Shaping a minibinder against a NatK-like kinase domain

The target was a protein from Oscillibacter sp. containing a sensor histidine kinase NatK-like C-terminal domain. The binding site lay across a sheet of strands, with its bordering loops and the end of a helix.

Target sequence: MLSGNRVMDAVISLRMMEAKRSFIRFETKLVLPERIPLSDVIFASLVGNLLDNAVEACKKLPEEDREIQFEIRPWKQMLYIYCANSSDGAYQLGTRGVLLTTKQSSGHGIGVRRMREIVEQTGGTCQFEPEDKRFTVSIMIPLEENQA

The starting binder had 73 residues: RRRIARFFAFIIRYVRARARSSRRRRRRGGYRQYLLILLRAARDDDDDDDEIVRDARRVLDDLGIPPDSIYRR

Co-folded model of the target and the binder:
Amino acid sequence: MLSGNRVMDAVISLRMMEAKRSFIRFETKLVLPERIPLSDVIFASLVGNLLDNAVEACKKLPEEDREIQFEIRPWKQMLYIYCANSSDGAYQLGTRGVLLTTKQSSGHGIGVRRMREIVEQTGGTCQFEPEDKRFTVSIMIPLEENQA
Amino acid sequence: RRRIARFFAFIIRYVRARARSSRRRRRRGGYRQYLLILLRAARDDDDDDDEIVRDARRVLDDLGIPPDSIYRR
């Protein structure tokens, strides 16, 4: 059991098995809080699409170069999500160098714009770092206290 | 620790750059979500020695934003 949430464990485990079949080194650290300001379905979709995009990007590389690092944990009443993958560096950048899309985001899952919309509705933010050999997504989502 | 510190270093650099480019005619629309994250980090009292918390407080002070503000979208 990776995180103690059965839906999230299933989503992550399926992608870990796919990564293993594709010879991707998959490093993960998972600590989920009891409550997250997203429904289980939306959160699972976000995580699943992060990992799907990472796996797709890795498959474009020789097997020895394939790596994914994935972390979820609470930090100072916020939830931190990190996903970094090996990349071939083929990105499309829009105005002001903002990442519009990658081959990773087209056709199979949540695009960069939609991911931003989901995260920003919680008051959080997404940061995308496209580098020559590495693509990193960092997400920070404020955690709500119970309202009395 | 290392990943979160890098995340905040990027946010702080971005916010400072946006604040400088809009001195007299302030424009805050493009970095509001970053300000919310900084406000949340600055209000946390669990770790007074945390460099990230201190940096967040300093940036907010430089911008004239009280650390106990509730920043709305």

All structures here were modeled, and the effects on binding are estimates that no experiment has tested. Each round made swaps in the best binder so far, the incumbent, and was judged against it.

Round 1 made I11A+I52V. Binder I11 had no lasting contact, while I52 rested on target W75. The pair sharply weakened predicted affinity, and the binder could not be placed reliably. Both swaps removed hydrophobic bulk, which may have supported the fold or the interface.

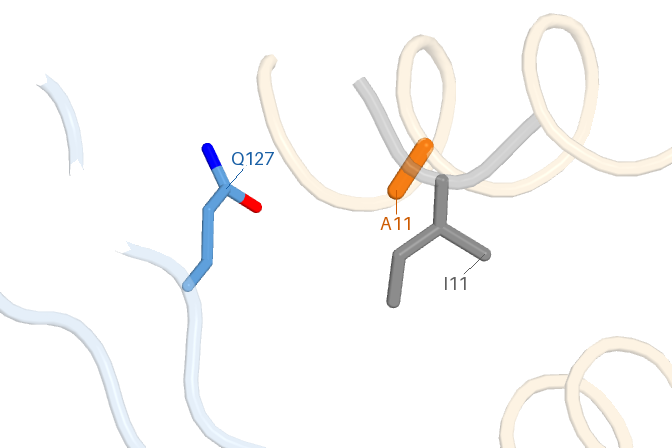
I11A near target Q127, overlaid on the earlier pose, with the old side chain gray, the new one orange and the target blue. Only one of the repeated predictions is pictured each time, with dashes for its possible hydrogen bonds; only those that persist from model to model count as bonds in the text.

Round 2 made F10L+Q33N. Binder F10 lay against target Q127, and Q33 grazed target E120 and G123 to T125. The modeled binder bound more avidly and became the incumbent. L10 met target E129, while N33 hydrogen-bonded to the backbone of target E120 and G124 and nestled against G123 and G124. Binder Y34 also gained a hydrogen bond to target Q127. The shorter amide probably suited the exposed backbone, though neither swap was tested alone.

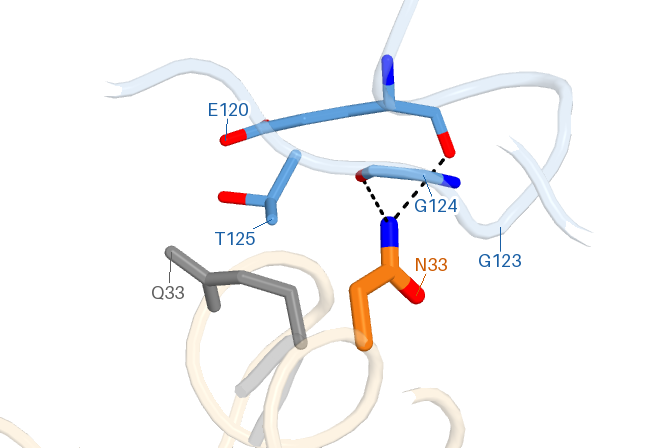
Q33N with target E120, G123, G124 and T125.

Round 3 made I4V+G29R. Binder I4 sat against target W75 and Y80, and G29 had no stable partner. The variant was predicted to lose much of its affinity. It had no dependable binding mode, so contacts could not explain the loss.

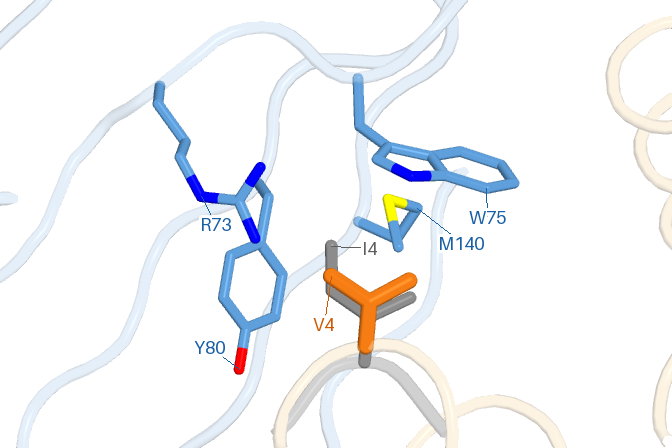
I4V with target R73, W75, Y80 and M140.

Round 4 made R1H+R3Y. Binder R1 brushed target R73, while R3 hydrogen-bonded to target Q69, formed a salt bridge with E71 and lay along Y80 and Y82. Computed affinity fell steeply, and the placement became uncertain. Tyrosine cannot supply arginine's charge, a plausible cost beside target E71.

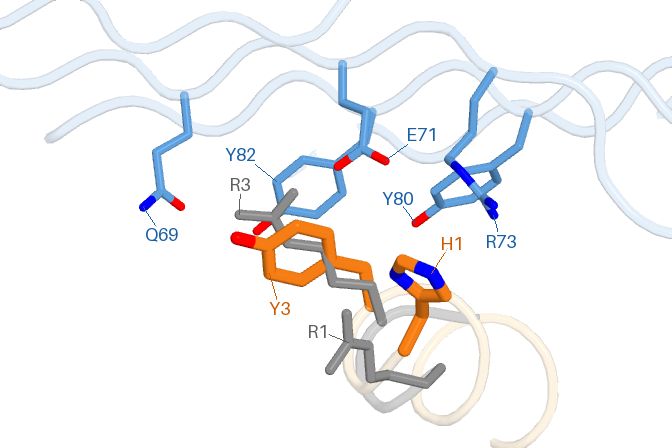
R1H+R3Y with target Q69, E71, R73, Y80 and Y82.

Round 5 made F7H+R40Y. Binder F7 covered target T125, Q127, S138 and M140, while R40 touched target M78 and hydrogen-bonded to the backbone of Q77 and L143. Predicted affinity was roughly preserved, and the incumbent stayed. H7 kept the old contacts and added hydrogen bonds to target T125 and S138. Y40 lay on target M78 and P142 without the backbone bonds, so gains and losses may have canceled.

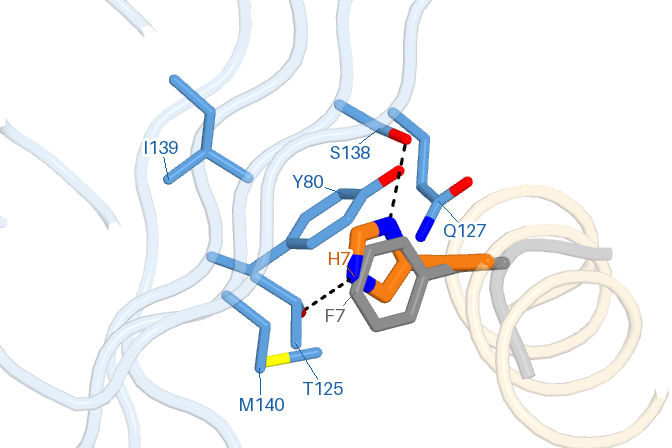
F7H with target Y80, T125, Q127, S138, I139 and M140.

Round 6 made I11P+R40Q. Binder I11 now skimmed target T125 and Q127, and R40 still met target Q77, M78 and L143. The pair greatly weakened predicted affinity. P11 had no lasting contact, and Q40 kept only target M78. Since round 5 had tolerated losing R40's hydrogen bonds, a likelier cause was proline straining the binder's first helix.

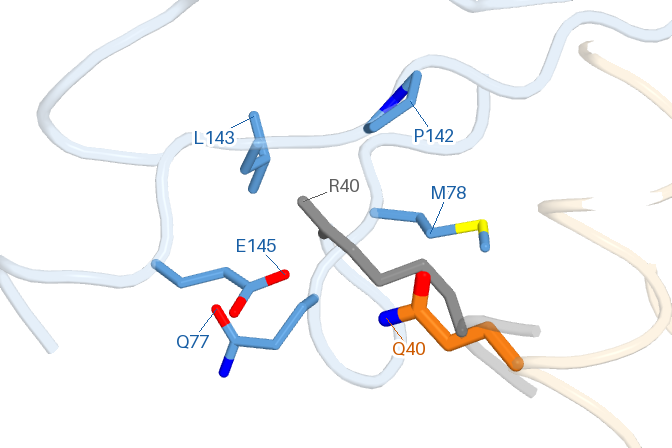
R40Q with target Q77, M78, P142, L143 and E145.

Round 7 made Y34D+D44L. Binder Y34 touched target T125 and hydrogen-bonded to Q127, and D44 formed a salt bridge with target K76. This variant was expected to bind more avidly and took over as incumbent. D34 hydrogen-bonded to target T125, L44 leaned on K76, and binder F7 gained contact with target Y80. Leucine can cover a lysine's hydrocarbon stem, perhaps replacing an exposed salt bridge of little value, though either swap could have supplied the gain.

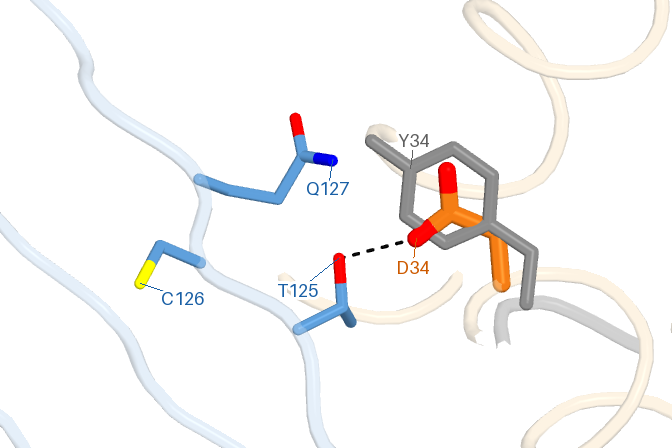
Y34D with target T125, C126 and Q127.

Round 8 made N33D+R40P. Binder N33 bonded to the backbone of target E120 and G124, while R40 lay over target M78 and P142 and bonded to L143. The variant lost heavily in predicted affinity, with no trustworthy placement. Aspartate cannot donate hydrogen bonds to backbone carbonyls, and proline may have distorted the binder's third helix.

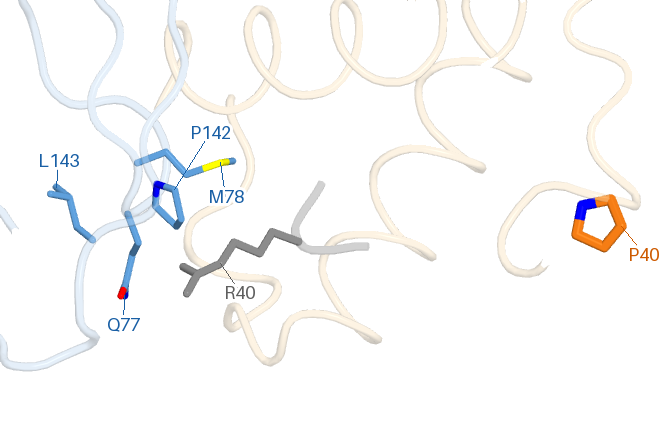
R40P with target Q77, M78, P142 and L143, overlaid on the earlier pose.

Round 9 made I4V+G30R. Binder I4 touched target W75 and Y80, and G30 had no regular contact. Computed affinity was about maintained, and the incumbent stood. V4 kept both aromatic partners, while R30 found none. Valine could therefore serve here, suggesting that round 3's loss depended on its companion swap or the earlier background.

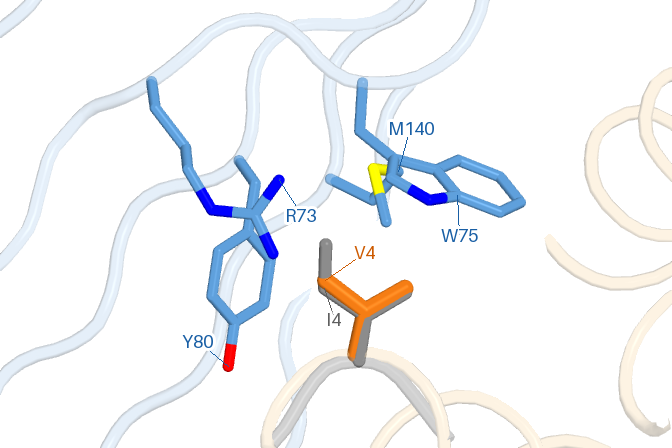
I4V with target R73, W75, Y80 and M140.

Round 10 made F7I+L44Q. Binder F7 spanned target Y80, T125, Q127 and S138 to M140, and L44 touched target K76. Predicted affinity plunged, and the model gave no credible complex. With phenylalanine and histidine both accommodated, this patch may prefer a flat ring to a branched chain, although L44Q could have contributed.

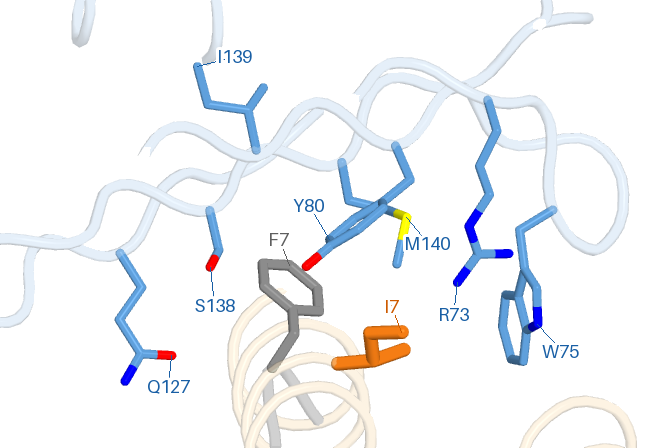
F7I with target R73, W75, Y80, Q127, S138, I139 and M140.

Round 11 made R3S+N33Q. Binder R3 engaged target Q69, E71, Y80 and Y82, and N33 held the backbone of target E120 and G124. The pair weakened predicted affinity. S3 hydrogen-bonded to target Y80 but no longer reached Q69 or E71, while Q33 stayed in contact without its backbone bonds. One side chain seemed too short and the other too long.

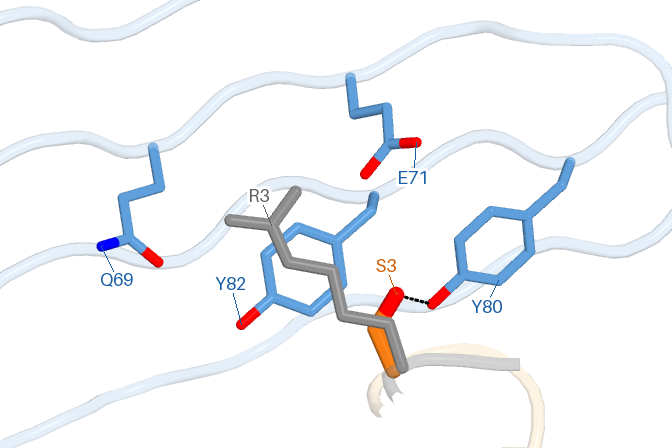
R3S with target Q69, E71, Y80 and Y82.

Round 12 made I4M+L10F. Binder I4 lay on target W75 and Y80, and L10 on target Q127 and E129. The modeled binder bound far less avidly and lacked a reliable position. The starting design had accommodated F10, so the longer methionine or the changed surroundings may have mattered, but no contacts settled the question.

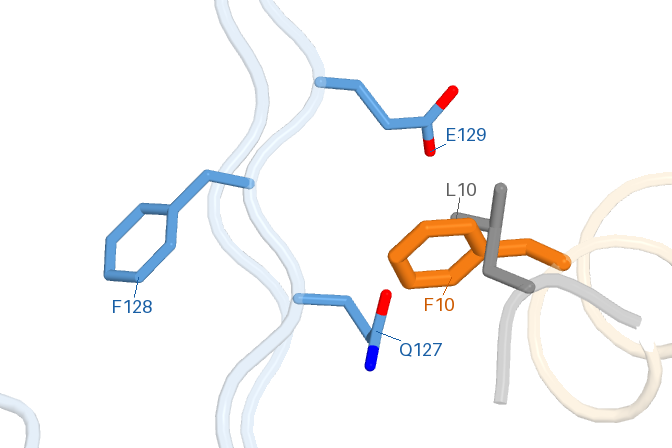
L10F with target Q127, F128 and E129, overlaid on the earlier pose.

Round 13 made R6E+F8Y. Binder R6 formed a salt bridge with target E129, and F8 pressed against target W75 and M140. The variant was predicted to lose a great deal of affinity. Y8 kept those neighbors, but E6 had no lasting contact. Charge reversal probably turned attraction into repulsion, and the added hydroxyl may also have suited the hydrophobic patch poorly.

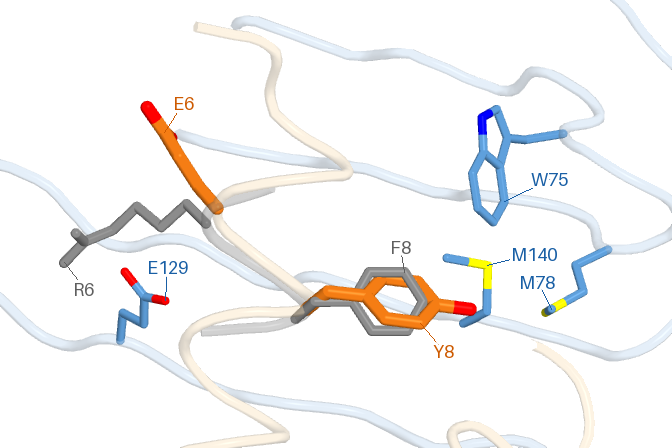
R6E+F8Y with target W75, M78, E129 and M140.

Round 14 made R1D+Y14R. Binder R1 made only glancing contact with target R73, as did Y14 with target Q127. Computed affinity increased, and the variant became the incumbent. D1 formed a salt bridge with target R73, where like charges had met before. R14 hydrogen-bonded to target T125, Q127 and the backbone of C126. Both swaps turned marginal contacts into complementary ones, so either or both may have helped.

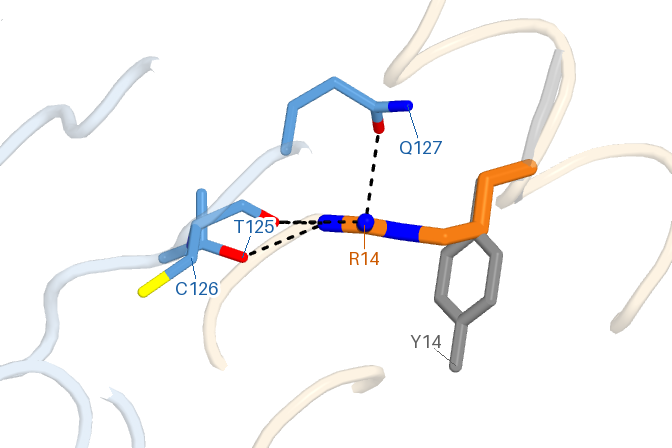
Y14R with target T125, C126 and Q127.

Round 15 made I37L+A41F. Binder I37 sat on target M78, M140 and P142, and A41 just reached target M78. Predicted affinity slipped, and the incumbent remained. F41 met target W75 and M78, but L37 kept only M78, and binder R40 lost its bond to target L143. Binder R25 also came near the like-charged target R96. The bulky ring may have nudged the helix out of place.

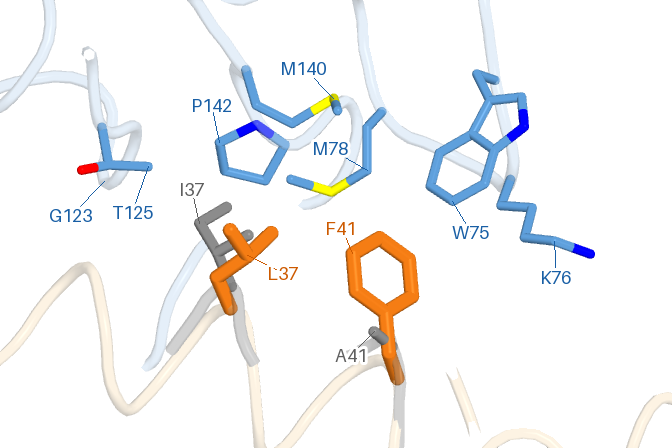
I37L+A41F with target W75, K76, M78, G123, T125, M140 and P142.

Round 16 made R14F+N33H. Binder R14 hydrogen-bonded to target T125, C126 and Q127, and N33 to the backbone of target E120 and G124. The pair weakened predicted affinity. F14 only brushed target R96, and H33 touched target E120 and G123 without hydrogen bonding. The loss of both polar anchors probably outweighed new contacts elsewhere.

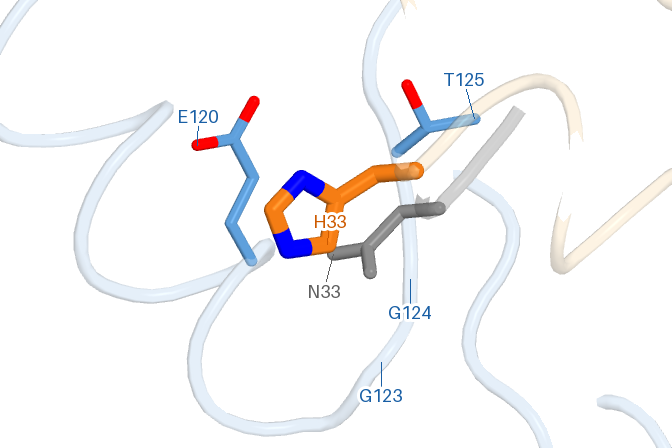
N33H with target E120, G123, G124 and T125.

Round 17 made G29R+I37L. Binder G29 grazed target E120, and I37 rested on target M78, M140 and P142. This variant was expected to bind much as before and was not kept. R29 lay against target E120, and L37 retained M78 and M140, though binder R40 again lost its bond to target L143. Both swaps thus appeared tolerable here, pointing tentatively to A41F as round 15's problem.

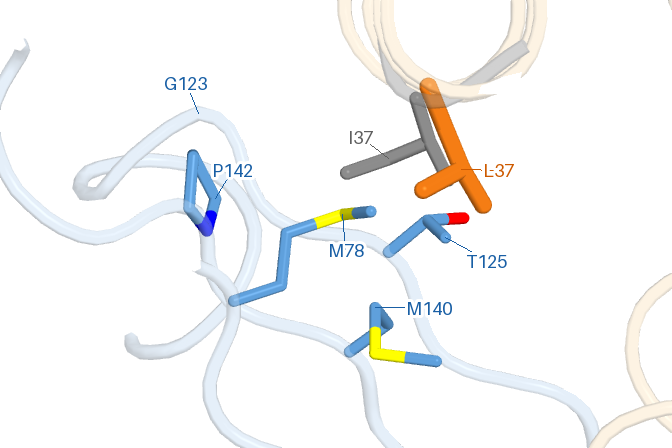
I37L with target M78, G123, T125, M140 and P142.

The best design overall came from round 14 and carried R1D+F10L+Y14R+Q33N+Y34D+D44L. Its modeled interface was confident, and its predicted affinity was far above that of the start.

Final sequence: DRRIARFFALIIRRVRARARSSRRRRRRGGYRNDLLILLRAARLDDDDDDEIVRDARRVLDDLGIPPDSIYRR

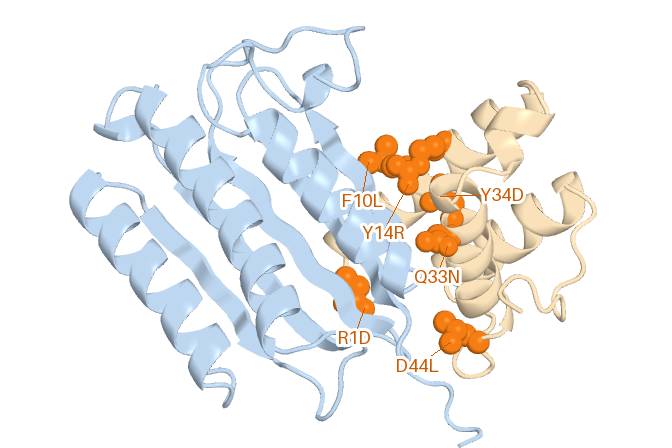
The final complex, with the target pale blue, the binder pale orange and side chains that differ from the start as orange spheres.

The predictions favored a hydrophobic center ringed by well-matched polar groups. In the center, binder I4, F8, I37 and I52 covered target W75, M78, Y80, M140 and P142, with a flat ring at binder position 7 and leucines at 10 and 44 alongside. Around it, the favored charges were arginine at binder positions 3 and 6, facing target E71 and E129, and aspartate at 1, facing target R73. Binder R14 and D34 supplied hydrogen bonds around target T125, and N33 fitted the backbone of target E120 and G124 better than the alternatives tried.

The predictions disfavored variants with proline in the contacting helices, lost or reversed charge at binder positions 3 and 6, a branched chain at 7, or a large ring at 41. Because every swap came in a pair, these preferences for individual positions remained inferences.